The target is peptidase M4 from Oceanospirillales: MPYLVKTLLLSLVCFAVGANADPQDKVDPDSAAELVDKGLIVSLDQLLAQHSVLTRNRMLDLELEQSDGEFTYEIEVLHADGHVSEYEFDAVTGELLQEVFGE

The starting binder is a nanobody, numbered sequentially along its chain: QLQLVESGGGLVQAGGSMRLSCAASGSISFYSMGWHRQAPGKQRELVAAILATLTNYDDSVKGRFTISRDNTKNTVYLQMNSLKVEDTAVYYCARSYGLFFSEGDYWGQGTQVTVSS

This is the structural model for those sequences.
């Protein structure tokens, strides 16, 4: 069982500090599945249904993260033109919080 | 490092059925899993993929093959019915993100499926 210590997945809000997911902020996939079963976060099916960009493009990475009691999905996507985006979604609502462009 | 081990392959007569299993050494709960196959002299091609409950099948197997998963056992399955000689190939299990698979993802060693007439 991995342990989440922190992360402000609002690290997207604090780009100036270069904050990113700490490996200890990752929620292991089995724990993530339990959170879905308890209704505490949206399922991947629901997230994908809300955001067609996730099914139309190549997903490079998928993580559930926890910081200060807040859960976010952090997903890297490779677009057809070759650019990479990092999306952060509120795991409770599925709402897009931020898109960060990487190259 | 994640390991994927396929099993269940072998010889089967055309029209028969076979079930493949893929045991993962780690969690598959939030990952896509897929079955690909490679016939002699051909490139590896997607057969079926599953992400959560979303499934995708190659047209050639739709209605005959079913992918499923048991996340509590870290295992993905491919039920193959109404097998044809054309289904003869080495079948590979893969773990990736989303519905796309690439050579940089995790792949098993493969299990041979041979369909005889």
């Amino acid at each position: 069982m991995p342990y989440l210590v922190k992360t402000l997945l609002l690290s997207l809000v604090c780009f100036a500090v270069g904050a990113n997911a700490d490996p200890q902020d990752k929620v292991d996939p089995d724990s993530a599945a339990e959170l879905v079963d308890k209704g505490l976060i949206v399922s991947l099916d629901q997230l994908l249904a809300q955001h067609s960009v996730l099914t139309r493009n190549r997903m490079l990475d998928l993580e559930l993260e926890q910081s200060d009691g807040e859960f976010t999905y952090e997903i890297e996507v490779l677009h057809a033109d070759g650019h990479v985006s990092e999306y952060e979604f509120d795991a409770v609502t599925g709402e897009l919080l931020q898109e960060v462009f990487g190259e | 490092q994640l390991q994927l081990v396929e099993s269940g392959g072998g010889l089967v007569q055309a029209g028969g059925s076979m079930r493949l299993s893929c045991a993962a050494s780690g969690s598959i709960s939030f990952y896509s899993m897929g079955w690909h196959r490679q016939a002699p002299g051909k490139q590896r091609e997607l057969v079926a993929a599953i992400l959560a409950t979303l499934t995708n099948y190659d047209d050639s197997v739709k209605g005959r093959f079913t992918i499923s998963r048991d996340n509590t056992k870290n295992t993905v399955y491919l039920q193959m019915n109404s097998l044809k000689v054309e289904d003869t190939a080495v079948y590979y299990c893969a773990r990736s993100y989303g519905l796309f698979f690439s050579e940089g993802d995790y792949w098993g060693q493969g299990t041979q499926v041979t369909v005889s007439s």

Every structure and binding verdict here is predicted rather than measured.

Problem: The first candidate puts methionine in place of Ser29 and glutamine in place of Tyr31. The serine rests on target Pro29 and hydrogen-bonds to target Asp30; the tyrosine grazes that proline. Are these mutations a help, a hindrance, or neither?

Solution: A predicted hindrance, so the starting binder remains the working design. No reliable pose emerges, though losing the serine's hydrogen bond may contribute.

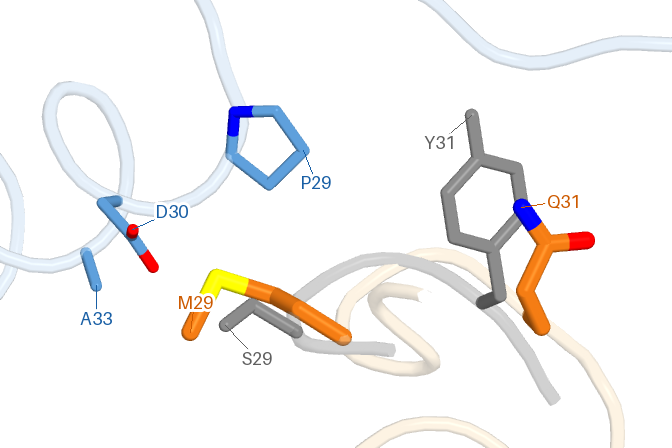
Methionine in place of Ser29 and glutamine in place of Tyr31, with old side chains gray, new ones orange, and target Pro29, Asp30 and Ala33 blue. The close-ups each come from a single predicted structure, whose polar contacts are dashed; a bond that most other predictions lack is treated as absent in the text.

Problem: Take lysine in place of Tyr97 and leucine in place of Gly98. The tyrosine lies along the target strand from Met59 to Leu62, and the glycine brushes Met59. Better, worse, or a tie?

Solution: Better, by prediction, and both mutations are kept. Neither new residue holds a steady contact, but the binder shifts. Its Tyr31 now hydrogen-bonds to target Asp30, and its Leu51 and Leu54 meet target Leu44 and Thr55, respectively, while its Thr53 loses a hydrogen bond to target Asp45. The gain may come from this reseating.

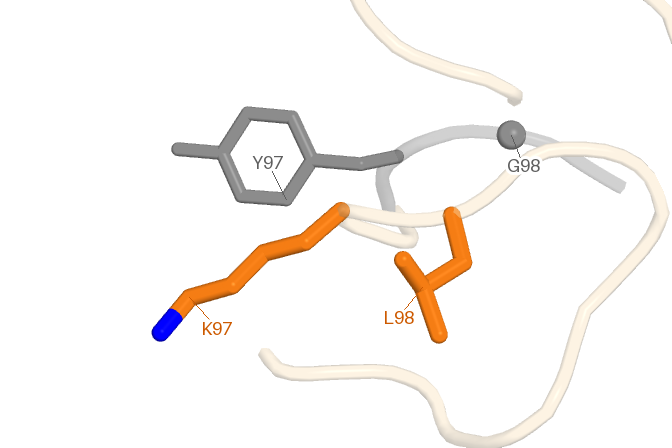
Lysine in place of Tyr97 and leucine in place of Gly98, with the old binder overlaid on the new pose and no target residue near enough to draw.

Problem: Consider isoleucine in place of Phe30 and methionine in place of Phe100. Phe30 nestles among target Pro29, Ala32, Ala33, Val36, Leu44 and Tyr73, while Phe100 skims target Met59. Does binding change?

Solution: It seems to: predicted binding weakens greatly, and the working design stands. There is no trustworthy pose, but isoleucine may fill that largely nonpolar pocket less well than a flat ring.

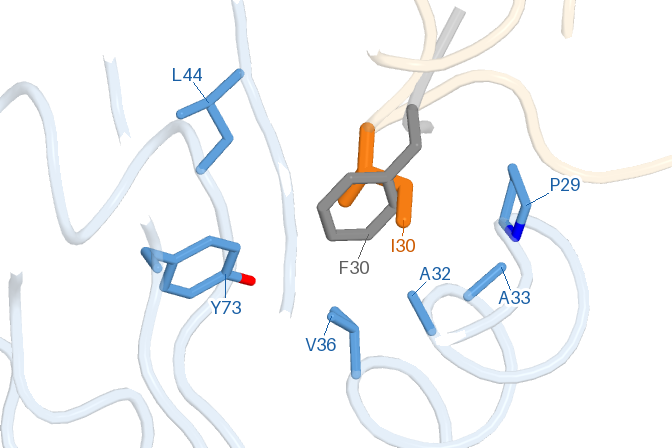
Isoleucine in place of Phe30, among target Pro29, Ala32, Ala33, Val36, Leu44 and Tyr73.

Problem: Next come tyrosine in place of Thr53 and leucine in place of Phe100. The threonine lightly touches target Asp45, Leu48 and Thr55, and the phenylalanine just reaches target Met59. Help, hindrance, or neither?

Solution: A hindrance in the model, so neither stays. Tyr53 leans on target Asp45 and makes a backbone hydrogen bond to it; Leu100 finds no lasting partner. Binder Tyr31 loses its bond to target Asp30, and binder Leu99 leaves target Asp61, losses that probably outweigh the gain.

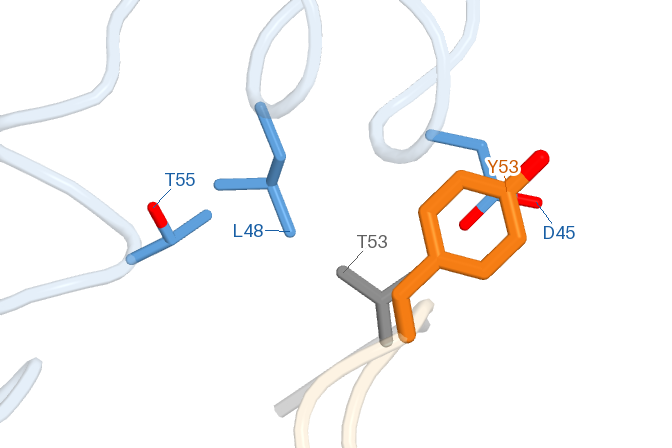
Tyrosine in place of Thr53, beside target Asp45, Leu48 and Thr55.

Problem: This candidate has proline in place of Phe30 and phenylalanine in place of Leu99. Phe30 occupies the pocket by target Tyr73, and Leu99 lies against target Met59, Leu60 and Asp61. Would you tag it better, worse, or tied?

Solution: Far worse, as computed, and it is set aside without a dependable pose. Proline removes the aromatic ring and constrains the backbone, a plausible cause, though either mutation could be responsible.

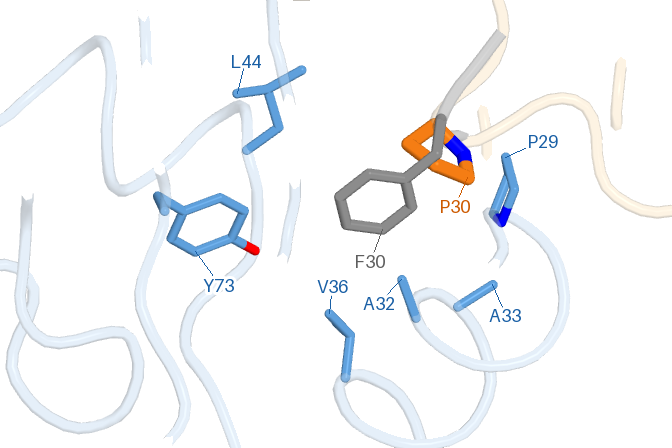
Proline in place of Phe30, overlaid on the earlier pose near target Pro29, Ala33, Leu44 and Tyr73.

Problem: Try isoleucine in place of both Thr53 and Leu54 of the binder. The threonine grazes target Asp45, Leu48 and Thr55; the leucine sits against target Leu48, Thr55 and Met59. Is binding affected?

Solution: Apparently so: modelled binding improves, and both join the working design. Ile53 presses against the residues threonine only grazed, while Ile54 keeps just target Leu48. A larger, nonpolar side chain at 53 probably suits this helical surface, although the pair shares the credit.

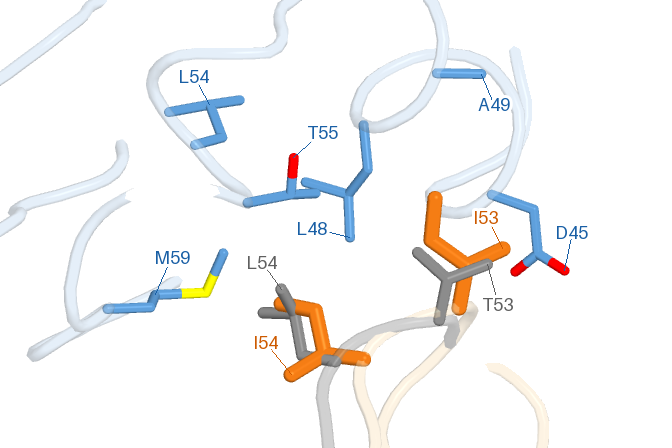
Isoleucine in place of binder Thr53 and Leu54, near target Asp45, Leu48, Thr55 and Met59.

Problem: What is your verdict on leucine in place of Phe30 and tryptophan in place of Ile54? The phenylalanine fills its pocket, and the isoleucine rests on target Leu48.

Solution: A large predicted hindrance, so both are dropped. No convincing pose shows why; leucine may underfill the pocket, or tryptophan may crowd its neighbours.

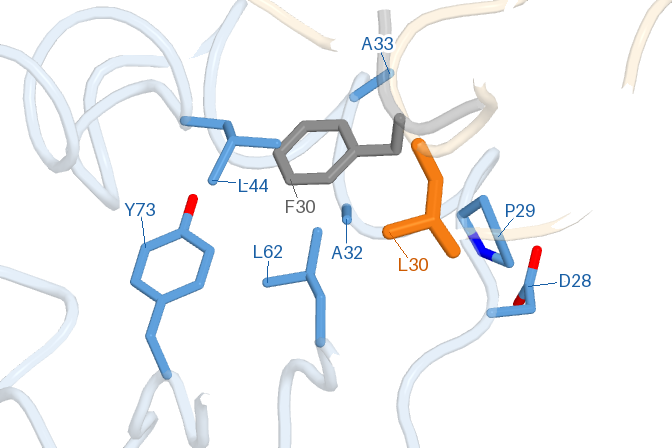
Leucine in place of Phe30, overlaid on the earlier pose near target Pro29, Ala33, Leu44 and Tyr73.

Problem: Now take valine in place of Ile53, which contacts target Asp45, Leu48 and Thr55. Better, worse, or a tie?

Solution: Worse, by prediction, so isoleucine stays. Valine retains only target Leu48, although binder Ile54 picks up target Met59. Being a carbon smaller, valine apparently cannot span the patch.

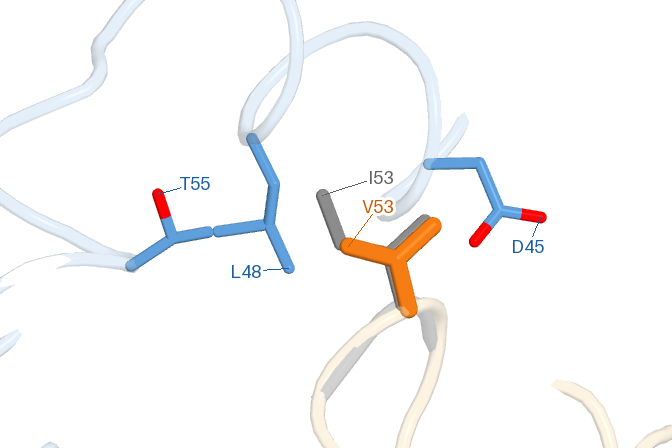
Valine in place of Ile53, with the old binder overlaid on the new pose beside target Asp45, Leu48 and Thr55.

Problem: Suppose we have tyrosine in place of Phe30 and glutamate in place of Tyr31. Phe30 sits in its pocket, while Tyr31 touches target Pro29 and hydrogen-bonds to target Asp30. Does this affect binding?

Solution: It seems to: computed binding falls sharply, with no reliable pose, and the working design is unchanged. The added hydroxyl may be costly to bury, and glutamate may repel target Asp30.

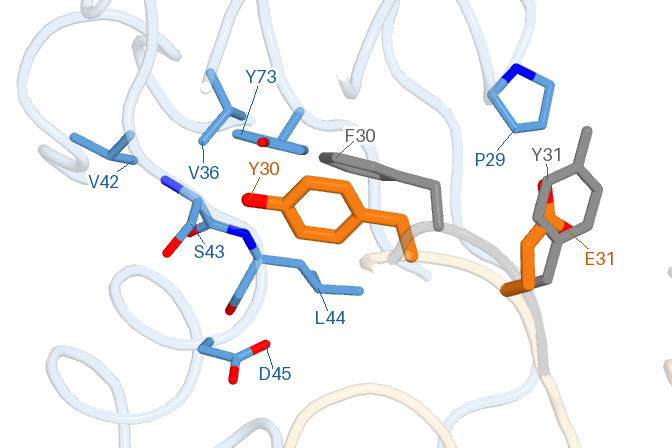
Tyrosine in place of Phe30 and glutamate in place of Tyr31, overlaid on the earlier pose near target Pro29, Val36, Leu44 and Tyr73.

Problem: Here are isoleucine in place of Ser29 and leucine in place of Ile53. The serine brushes target Ala33, and Ile53 covers target Asp45, Leu48 and Thr55. Help, hindrance, or neither?

Solution: A severe hindrance in the model, and neither is kept. Ile29 settles on target Ala33, Leu53 trades target Thr55 for Ala49, and binder Tyr31 loses its bond to target Asp30. Both newcomers are nonpolar and make contact, so their shape may be the trouble.

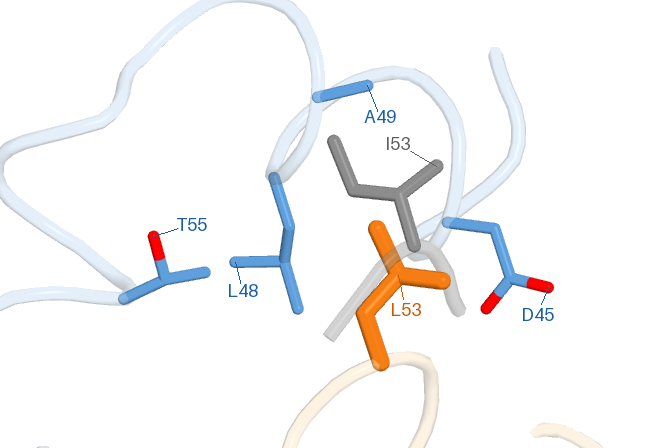
Leucine in place of Ile53, beside target Asp45, Leu48, Ala49 and Thr55.

Problem: How would you tag asparagine in place of Ser29 with serine in place of Leu51? The old residues make only glancing contact, Ser29 with target Ala33, and Leu51 with target Leu44 and Met59.

Solution: Far worse, as predicted, so the candidate is discarded. It has no credible pose, and such light contacts do not explain so large a loss.

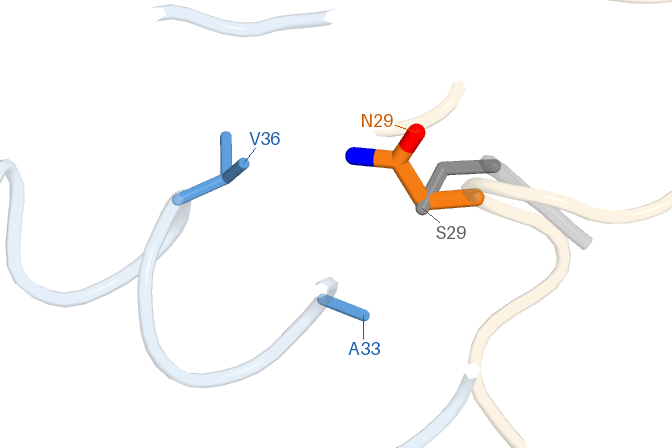
Asparagine in place of Ser29, near target Ala33 and Val36.

Problem: Phenylalanine in place of Leu99 returns, this time alone. The leucine lies along target Met59, Leu60 and Asp61. Does binding change?

Solution: It appears to: predicted binding weakens, and leucine stays. The pose moves, and the ring keeps target Leu60 and Asp61 but loses Met59. A broad, rigid ring probably fits this strand less well.

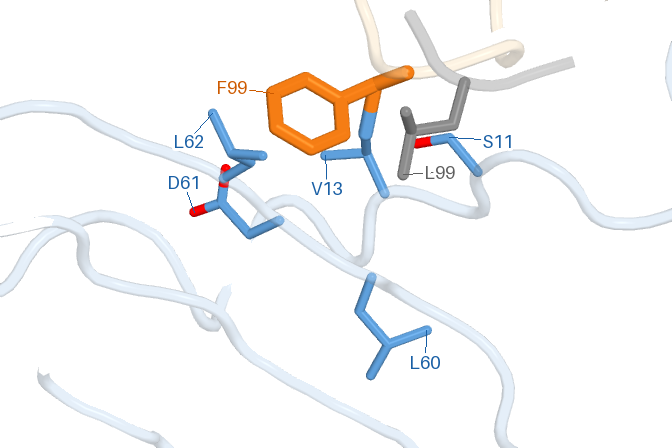
Phenylalanine in place of Leu99, with the old binder overlaid on the new pose near target Leu60, Asp61 and Leu62.

Problem: Consider glutamate in place of Ser29 and asparagine in place of Phe100. The serine skims target Ala33, and the phenylalanine now has no persistent contact. A help, a hindrance, or neither?

Solution: A predicted help, and both enter the working design. Glu29 only brushes target Ala33, Val36, Ser43 and Leu44, and Asn100 holds no steady contact, so the contacts leave the gain largely unexplained.

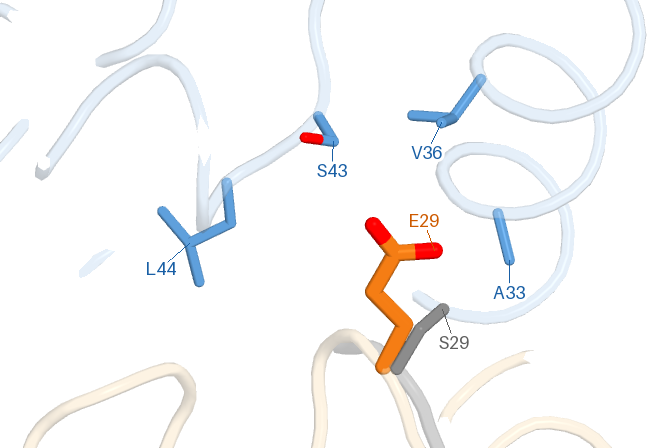
Glutamate in place of Ser29, near target Ala33, Val36, Ser43 and Leu44.

Problem: Next is leucine in place of Glu29, which hovers by target Ala33, Val36, Ser43 and Leu44. Better, worse, or a tie?

Solution: Better, as computed, and it is carried forward. Leu29 fits against target Ala33 and Val36. Binder Asn71 gains a hydrogen bond to target Asp45, and binder Leu98 reaches target Leu44. This nonpolar helix face likely prefers a hydrocarbon to a charge.

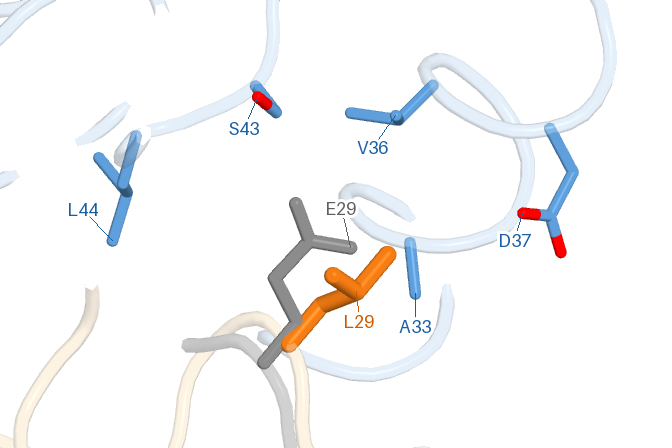
Leucine in place of Glu29, near target Ala33, Val36, Asp37, Ser43 and Leu44.

Problem: Does isoleucine in place of Leu29, which rests on target Ala33 and Val36, affect binding?

Solution: It seems to: modelled binding weakens greatly, so leucine remains. Isoleucine merely grazes those residues, and binder Leu51 replaces binder Leu98 against target Leu44. Since the side chains are isomers, branching next to the backbone is the likely difficulty.

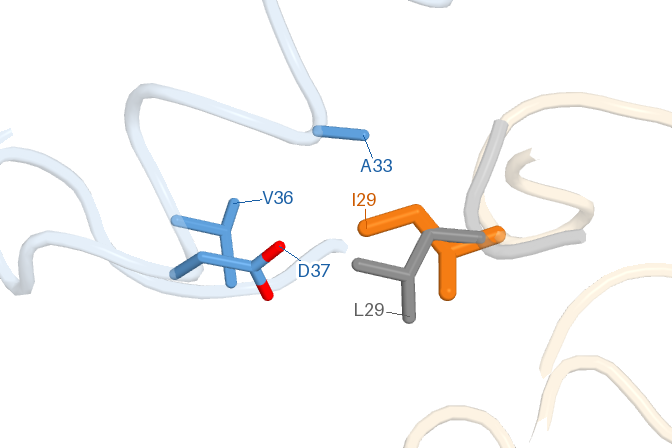
Isoleucine in place of Leu29, beside target Ala33, Val36 and Asp37.

Problem: Take methionine in place of Phe30 and threonine in place of Ile53. The ring contacts target Pro29, Ala32, Ala33, Val36 and Tyr73; the isoleucine spans target Asp45, Leu48 and Thr55. Help, hindrance, or neither?

Solution: A large predicted hindrance, and the working design stands. Met30 stays in the pocket, exchanging target Val36 for Leu44, while Thr53 scarcely reaches its patch. Binder Tyr31 and Leu51 gain packing against target Asp30 and Leu44, respectively, but binder Asn71 loses its bond to target Asp45, and binder Leu98 leaves Leu44. A looser fit at either mutated site could be responsible.

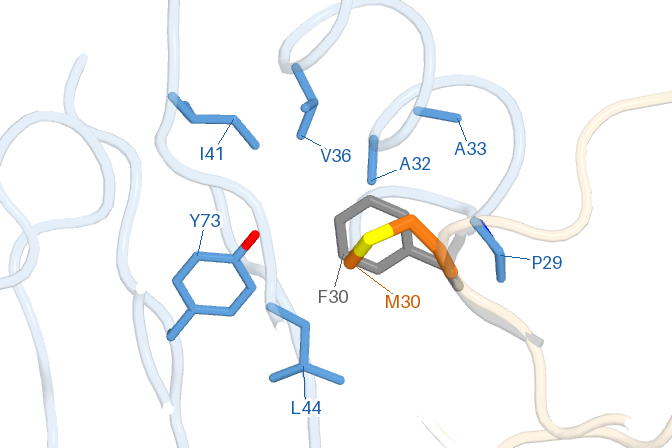
Methionine in place of Phe30, among target Pro29, Ala32, Ala33, Val36, Leu44 and Tyr73.

Problem: This candidate carries tryptophan in place of Ala52 and lysine in place of Leu99. The alanine sits against target Leu44 and Asp45, and the leucine against target Met59, Leu60 and Asp61. Better, worse, or a tie?

Solution: Far worse in the model, with no dependable pose, so neither is adopted. Tryptophan may not fit where alanine does, and lysine may forfeit leucine's packing despite the nearby acid.

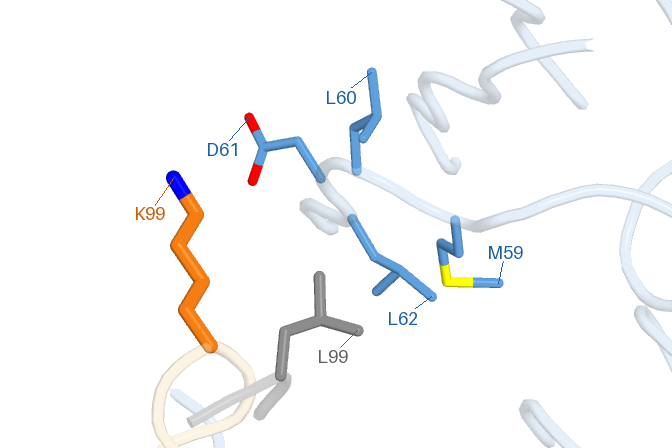
Lysine in place of Leu99, overlaid on the earlier pose beside target Met59, Leu60, Asp61 and Leu62.

The best design overall carries the new residues Leu29, Ile53, Ile54, Lys97, Leu98 and Asn100. Its interface is modelled with confidence, and it is predicted to bind far better than the start: QLQLVESGGGLVQAGGSMRLSCAASGSILFYSMGWHRQAPGKQRELVAAILAIITNYDDSVKGRFTISRDNTKNTVYLQMNSLKVEDTAVYYCARSKLLNFSEGDYWGQGTQVTVSS

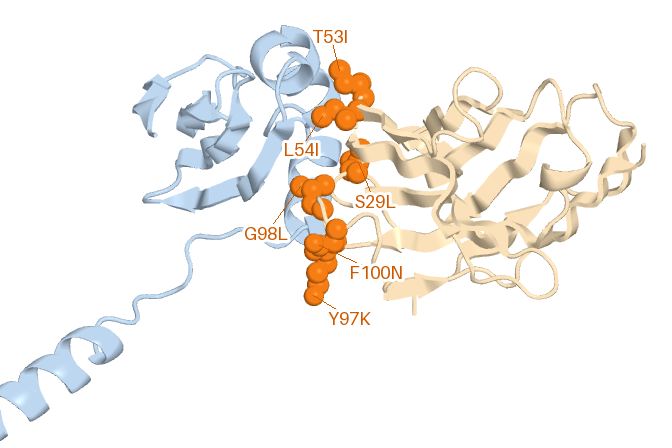
The final complex, with the target pale blue, the binder pale orange and side chains that differ from the start as orange spheres.

What, then, does this target want? The predictions favor closely fitted nonpolar side chains. In the binder's first loop, that means Leu29 against target Ala33 and Val36, and Phe30 in the pocket between that helix and target Tyr73. In the second, small Ala52 sits against target Leu44 and Asp45, Ile53 spans target Asp45, Leu48 and Thr55, and Ile54 adds contact with Leu48. In the third, Leu98 meets target Leu44 and Leu62, while Leu99 follows the target strand from Met59 to Asp61.

The predictions also favor polar partners for the target's acids: binder Tyr31 hydrogen-bonds to target Asp30, while framework Arg69 and Asn71 offer target Asp45 a salt bridge and a hydrogen bond.

They argue directly against isoleucine at binder position 29, valine at 53 and phenylalanine at 99. Every candidate replacing Phe30 also fares far worse, though each carries a second mutation. Being nonpolar appears insufficient here, so avoid assuming that a similar side chain of different length or branching will serve as well.